Nanobody mutations at a helical site on a Bacillaceae sigma factor

A tyrosine stands out on the helical surface of this target, a sigma factor from Bacillaceae, with a glutamine and two acidic residues nearby. The binder is a 115-residue nanobody. All structures and binding changes described here are computed, and none has been checked by experiment.

Target sequence: MKGPNHKLIQKAIKGNKKAFEQLIMKHHEQMYRTAFLYVRNKEDALDIVQEATYQALVSIHTLKNPEYFMTWFTKIIIRCSGQVIEKRKMLCR

Starting nanobody: QVQLQESGGGLVQAGGSLRLSCAVSGIDASLVGMYWYRQAPGKQRELVAIIMIFGGTEYADSAKGRFTISRDNTKNTVYLQMDNLKPEDTAVYYCNAKRRLINYWGQGTQVTVSS

Co-folded model of the target and the binder:
Amino acid sequence: MKGPNHKLIQKAIKGNKKAFEQLIMKHHEQMYRTAFLYVRNKEDALDIVQEATYQALVSIHTLKNPEYFMTWFTKIIIRCSGQVIEKRKMLCR
Amino acid sequence: QVQLQESGGGLVQAGGSLRLSCAVSGIDASLVGMYWYRQAPGKQRELVAIIMIFGGTEYADSAKGRFTISRDNTKNTVYLQMDNLKPEDTAVYYCNAKRRLINYWGQGTQVTVSS
């Protein structure tokens, strides 16, 4: 069963930048909340959202099944969150 | 190599307006978060405004309703429109880009608001 965003995700996978923008704007607040759970800091969470959006833009063409978009994107956010946490540990030393 | 160059600062009377520009080279300004910070003498640098990848914006409380951040992707340039300026807005304004937790900074442009 295809979700309501299936065609939008397919367009984004094929390189349609406006489709990708619409998709990101639909999920922007959830992305922020996910990042905030990891870093507990507004500015860091916004930085993570921006980096994760870039990583998603350059790699969405590798997403094989549009139905996995949210799981795939959440994994990118978690990875970027981990990078911020590790960098903060280095700077605080 | 990434370079940011601010311009548009100057002296203005309270209540006046200025438009700052940040010319970006070496990186696509539409693909990174872009920020305006300011630093008054003797104070720490503070965030003023953010424009996110694909257009979302956030503002410091001191800037809300008076300042507008925008981006012209065809010129690879970010703007800060500053209206109803107050003496408290006097500072050096810095353009900032962040990518992979690396900060790129311009040299800053002075804004002086006289009473």
């Amino acid at each position: 069963m295809k979700g309501p965003n299936h065609k939008l995700i397919q367009k984004a996978i094929k390189g349609n930048k406006k489709a990708f923008e619409q998709l990101i704007m639909k999920h922007h607040e959830q992305m922020y909340r996910t990042a905030f759970l990891y870093v507990r800091n507004k500015e860091d969470a916004l930085d993570i959202v921006q980096e994760a959006t870039y990583q998603a833009l350059v790699s969405i063409h590798t997403l094989k099944n549009p139905e996995y978009f949210m799981t795939w994107f959440t994994k990118i956010i978690i990875r970027c969150s981990g990078q911020v946490i590790e960098k903060r540990k280095m700077l605080c030393r | 190599q990434v370079q940011l160059q601010e311009s548009g600062g100057g002296l203005v009377q309270a209540g006046g307006s200025l438009r700052l520009s940040c010319a970006v080279s070496g990186i696509d300004a539409s693909l990174v978060g872009m920020y305006w910070y300011r630093q008054a003498p003797g104070k720490q640098r503070e965030l003023v405004a953010i424009i996110m990848i694909f257009g979302g914006t956030e503002y410091a409380d001191s800037a809300k309703g008076r300042f507008t951040i925008s981006r012209d992707n065809t010129k690879n340039t970010v703007y800060l429109q500053m209206d109803n300026l107050k003496p408290e807005d006097t500072a050096v304004y810095y353009c900032n880009a962040k990518r992979r937790l690396i900060n790129y900074w311009g040299q800053g442009t002075q804004v002086t608001v006289s009473s």

Numbering is sequential along each chain, with no antibody scheme applied. Mutations are always in the binder, and target residues are identified as such. At the start, binder L31, I53 and R99 lie against target Y54, while Y35, M52 and I53 meet target Q50. Binder K98 pairs with target D47, and L101 rests on target Q83, V84 and K87. Each candidate is built on and compared with the current lead, initially this design.

Consider L31R, G33D and R100S, which together are predicted to worsen binding greatly. In the lead, L31 contacts target Y54, G33 grazes target Q50, and the R100 backbone bonds to target E51. The candidate cannot be placed reliably, so its contacts offer no explanation.

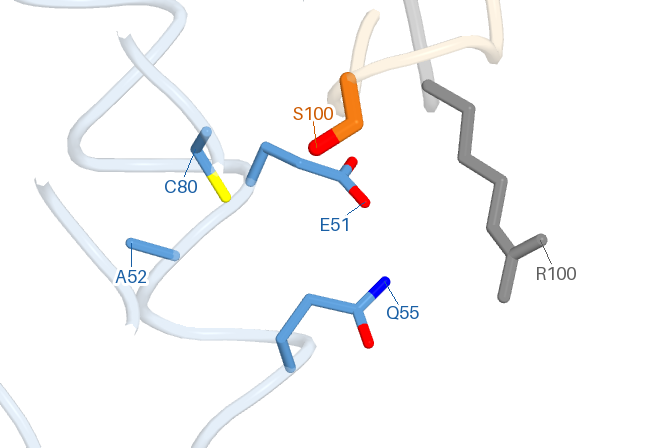
R100S, overlaid on the lead's pose near target E51 and Q55, with the old side chain gray, the new one orange and target residues blue. In every panel, a dashed line is a polar contact in that particular model; some don't hold up in repeat predictions, and the text doesn't count them.

The computed verdict on G33Y with I53Y is sharply reduced binding. I53 normally fits against target Q50, T53 and Y54, and G33 lies beside the same glutamine. Two added rings may crowd this area, although the resulting pose is too uncertain to show it.

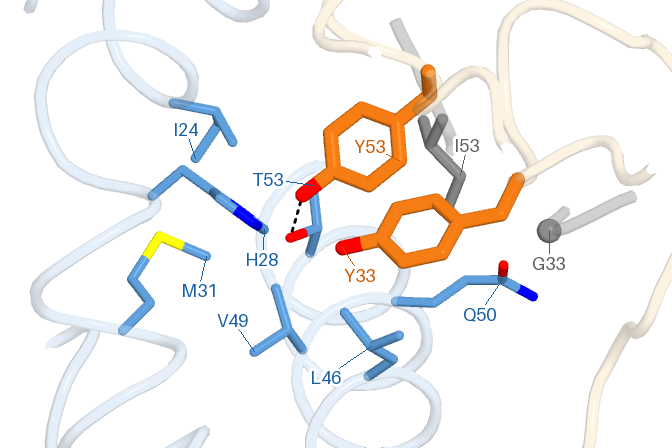
I53Y and G33Y near target V49, Q50 and T53.

Following I50T and R99A, the modelled complex shows essentially unchanged binding. Position 50 still only brushes target L46 and Q50. Alanine gives up the arginine's hydrogen bond and packing with target Y54, which suggests that these contribute little here. The lead is retained.

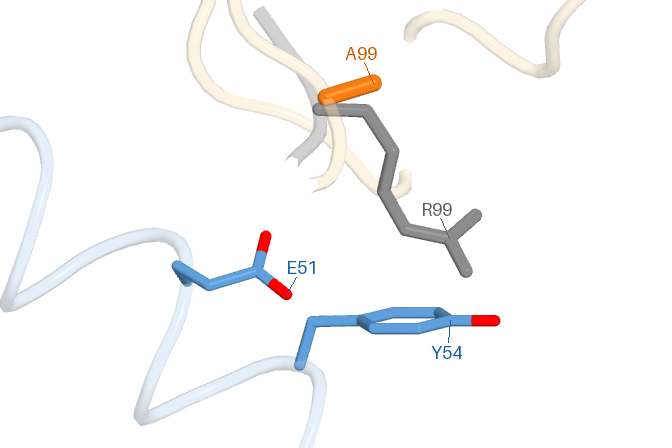
R99A beside target E51 and Y54.

For this binder, L31D with G33V is expected to hinder binding severely, and no dependable pose emerges. Aspartate puts a charge where leucine covered target Y54, and valine adds a branched side chain near target Q50. Either could be responsible.

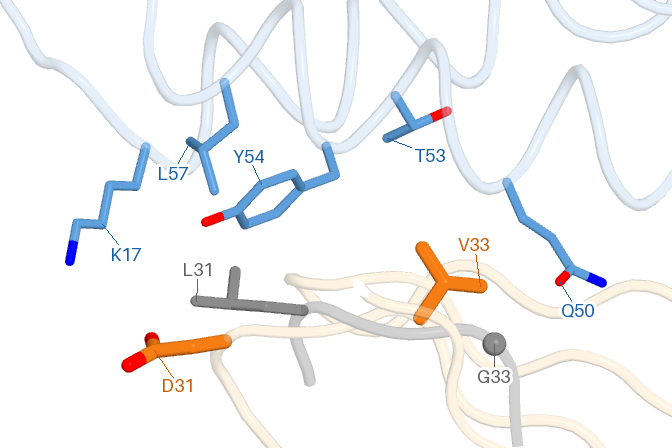
L31D and G33V near target Q50, T53 and Y54.

Consider G33A with R100M, which is predicted to leave binding about the same. A33 settles against target Q50, so a methyl group apparently fits. M100 contacts target E51, Q83 and V84, and its backbone bonds shift to target D47 and K87. Binder Y35 and K98 lose their bonds to target D47, perhaps offsetting those gains. Neither mutation is kept.

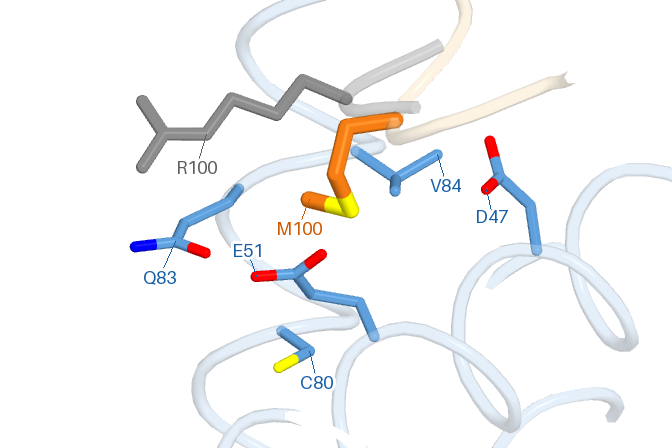
R100M near target E51, Q83 and V84, with the old binder overlaid on the new pose.

The predicted verdict on L31N with I53L is little change in binding. Both residues still contact target Y54, and L53 keeps the backbone hydrogen bond to target Q50. Position 31 thus appears to accept a neutral polar residue, and position 53 another aliphatic one. The lead stands.

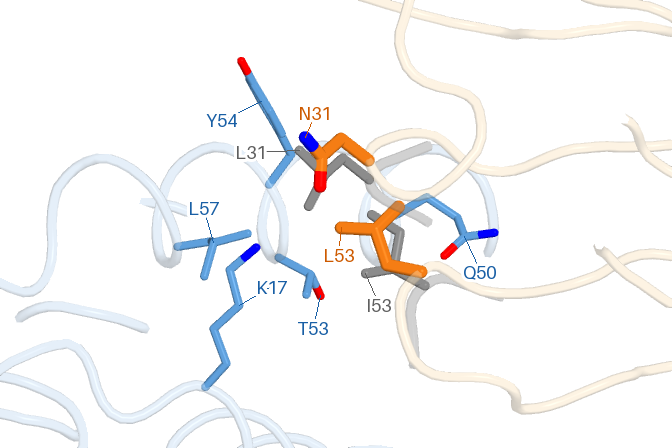
I53L and L31N near target Q50, T53 and Y54.

Following I53Q and F54H, the complex shows impaired binding in the prediction, and its arrangement is unclear. I53 had rested on target T53 and Y54, with F54 lightly touching target M25 and T53. Making both residues more polar may weaken a hydrophobic contact.

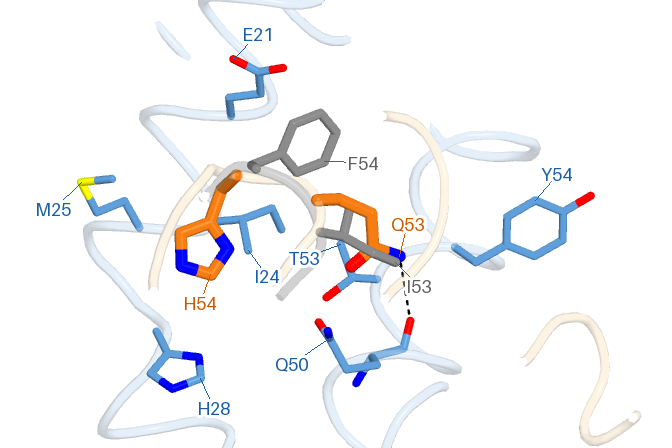
F54H and I53Q near target M25, T53 and Y54.

For this binder, L31M with G33D is predicted to hinder binding. No trustworthy pose is available, but methionine is a mild substitute for leucine against target Y54. Suspicion therefore falls on the aspartate, which brings bulk and charge beside target Q50.

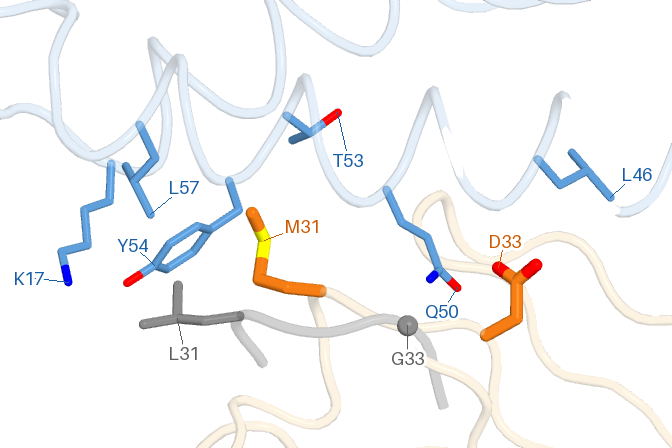
L31M and G33D near target Q50 and Y54.

Consider E58Y, K98R and I102V, which together leave predicted binding roughly level. Y58 gains contact with target L46, R98 preserves the salt bridge to target D47, and V102 makes no lasting contact. Packing grows around CDR2, but binder L31 leaves target Y54 and L101 leaves target V84. The apparent trade does not displace the lead.

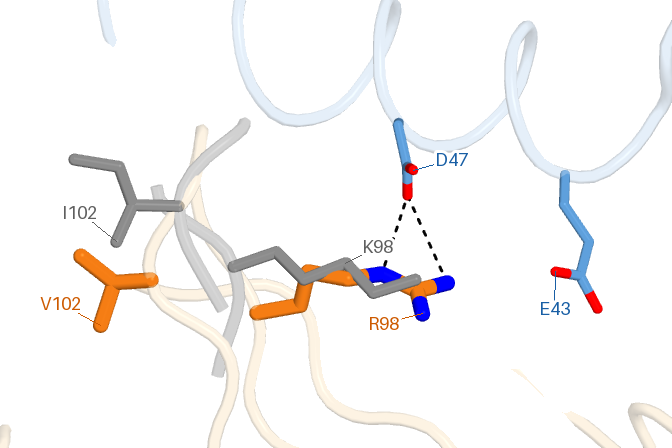
K98R and I102V with target E43 and D47.

The modelled verdict on S30P, R99L and R100Q is largely unchanged binding. L99 and Q100 both lie against target Y54, while P30 loses a faint contact with target K17. Binder E58 gains a salt bridge to target K42, but L31 and L101 lose packing. These mutations are dropped too.

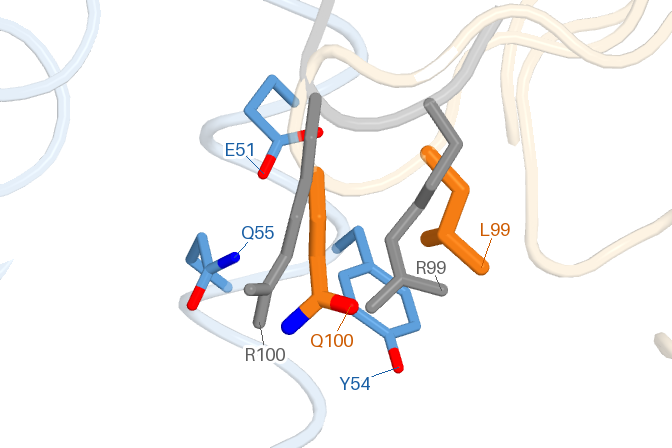
R100Q and R99L near target E51, Y54 and Q55.

Following M34T and L101G, the complex shows about the same computed binding, and the lead stays. M34 had only grazed target Q50. Glycine, however, removes the leucine's packing on target Q83, V84 and K87, so that contact seems dispensable at this stage.

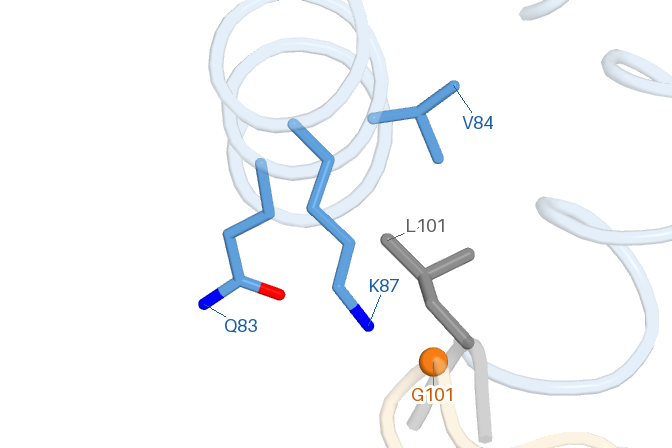
L101G beside target Q83, V84 and K87.

For this binder, R100N with N103D is predicted to help binding. N100 keeps the backbone bond to target E51, and D103 has no persistent partner. Elsewhere, binder L47 meets target E43, and I50 and E58 meet target L46, while K98 loses its salt bridge to target D47. Local contacts do not explain the gain, which may reflect a shift in seating. This candidate becomes the current lead.

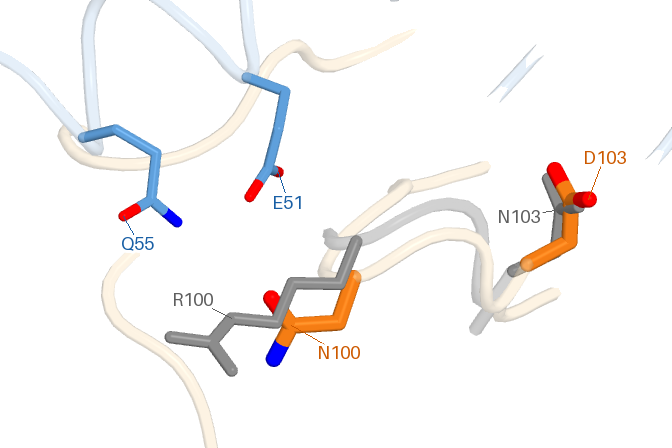
R100N and N103D with target E51 and Q55.

Consider L31S, G33V and F54N, which together are expected to worsen binding markedly. In the current lead, F54 lies against target F20, E21 and T53, and L31 against target Y54. Both become smaller and polar, while valine may crowd target Q50. With the pose unresolved, these effects cannot be separated.

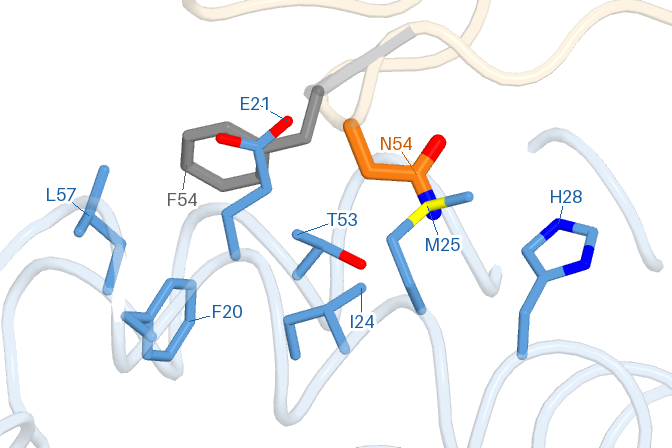
F54N, overlaid on the lead's pose near target F20, E21 and T53.

The verdict on L31D with E58I is a large predicted loss of binding. The replaced residues had contacted target Y54 and L46, respectively, and the candidate has no well-defined pose. L31D has now appeared twice with a large loss, hinting that negative charge suits this position poorly, though it is never tested alone.

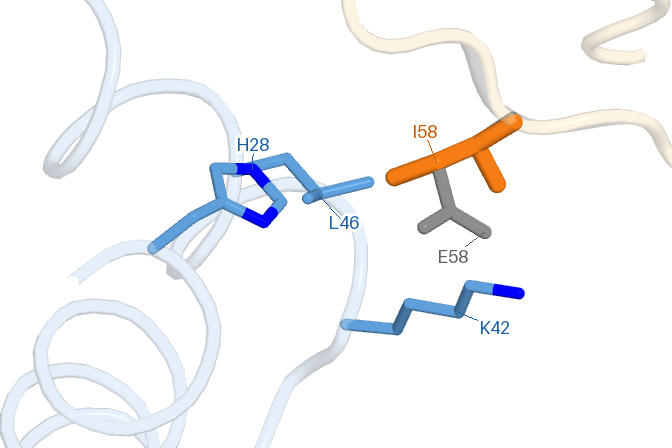
E58I, overlaid on the lead's pose near target H28, K42 and L46.

Following V32A and L101I, the modelled complex shows improved binding. Position 32 stays clear of the target. I101 keeps its contacts with target Q83 and K87 and adds packing and a backbone bond to target E51, while binder N100 gains a hydrogen bond to target Q55. Binder R99 loses a salt bridge to target E51, but CDR3 may fit better overall. Both mutations are carried forward.

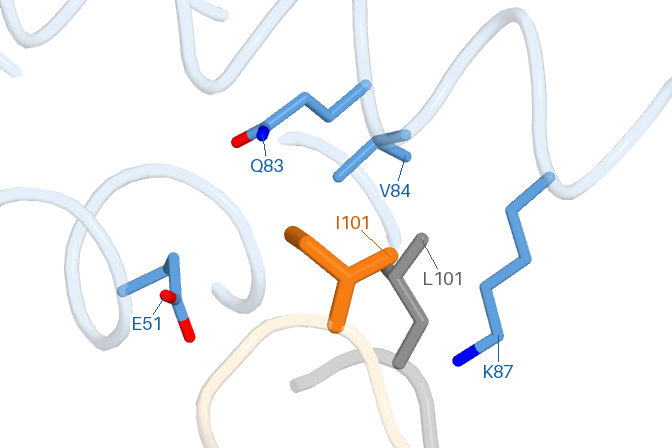
L101I among target E51, Q83, V84 and K87.

For this binder, R99K with D103N hinders binding in the prediction. K99 still contacts target Y54. By this point D103 forms a salt bridge with target K87, which neutral asparagine cannot maintain. That loss is the likelier cause, and a restored pairing of binder K98 with target D47 apparently fails to compensate.

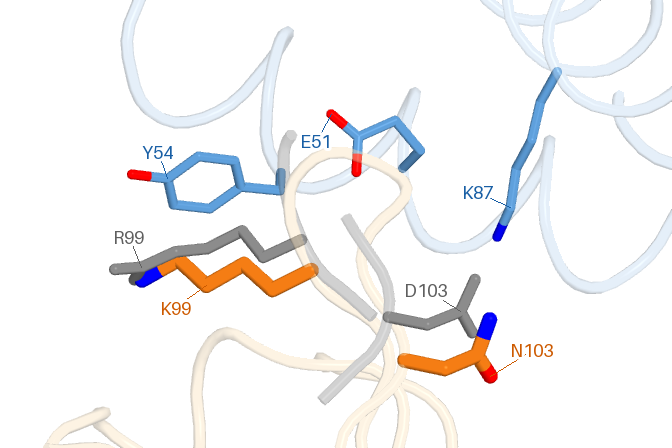
R99K and D103N near target E51, Y54 and K87.

Consider M52F, E58W and R99F, which together are predicted to improve binding greatly. F52 exchanges contact with target H28 for V49 while keeping L46 and Q50. W58 gives up a salt bridge to target K42 but stays on target L46, and F99 lies against target Y54. Binder F54 leaves target F20 and gains target M25, H28 and V49. The rings plausibly cover the nonpolar surface more fully, although no single mutation can be credited. This is the new lead.

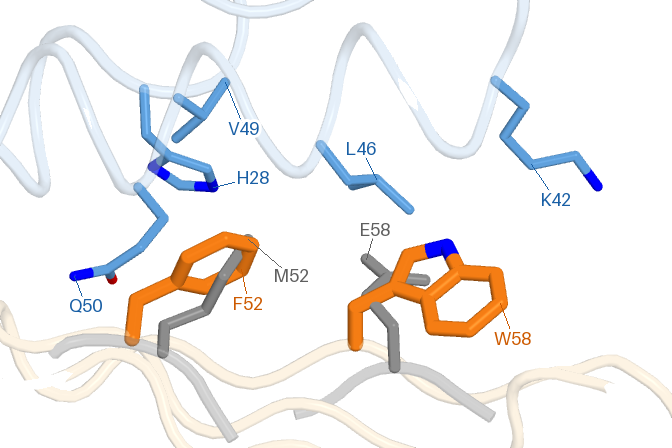
M52F and E58W near target K42, L46, V49 and Q50.

The computed verdict on G33N, F54V and G56M is much weaker binding, with no reliable placement. F54 had nestled among target I24, M25, H28, V49 and T53, a space valine probably underfills. The other mutations add bulk where glycines skimmed target Q50 and M25.

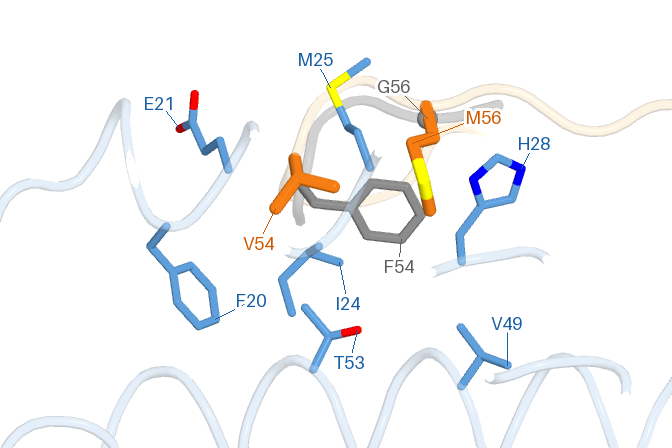
F54V and G56M near target I24, M25, H28, V49 and T53.

The best design overall carries V32A, M52F, E58W, R99F, R100N, L101I and N103D. Its interface is modelled with confidence, and it is predicted to bind far better than the starting nanobody.

Final nanobody: QVQLQESGGGLVQAGGSLRLSCAVSGIDASLAGMYWYRQAPGKQRELVAIIFIFGGTWYADSAKGRFTISRDNTKNTVYLQMDNLKPEDTAVYYCNAKFNIIDYWGQGTQVTVSS

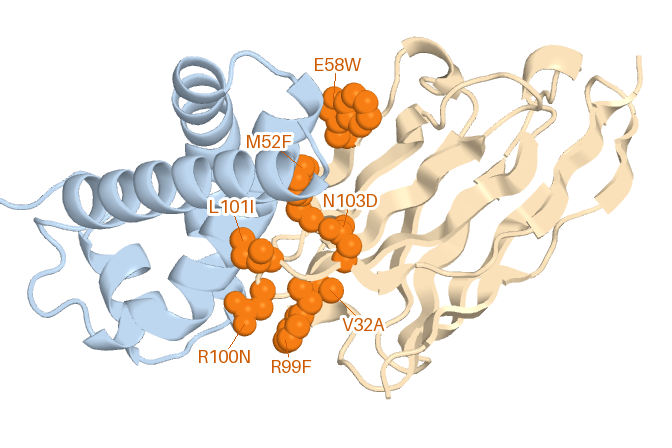
The final complex, with the target pale blue, the binder pale orange and side chains that differ from the start as orange spheres.

Taken together, the predictions favor hydrophobic coverage by CDR2: aromatic residues at binder positions 52 and 58 over target L46, phenylalanine at 54 against target I24, M25, H28 and V49, and isoleucine or leucine at 53 against target T53 and Y54. Target Y54 accepts various partners at position 99, with phenylalanine in the best design. The favored polar contacts join binder Y35 to target D47, N100 to target Q55 and D103 to target K87. Backbone bonds link position 53 to target Q50, and I101 to target E51 and K87.

The predictions argue against anything larger than alanine at binder position 33, aspartate at 31, smaller or polar residues at 54, and loss of the negative charge at 103. Each of these appears only alongside other mutations, so these preferences remain inferences.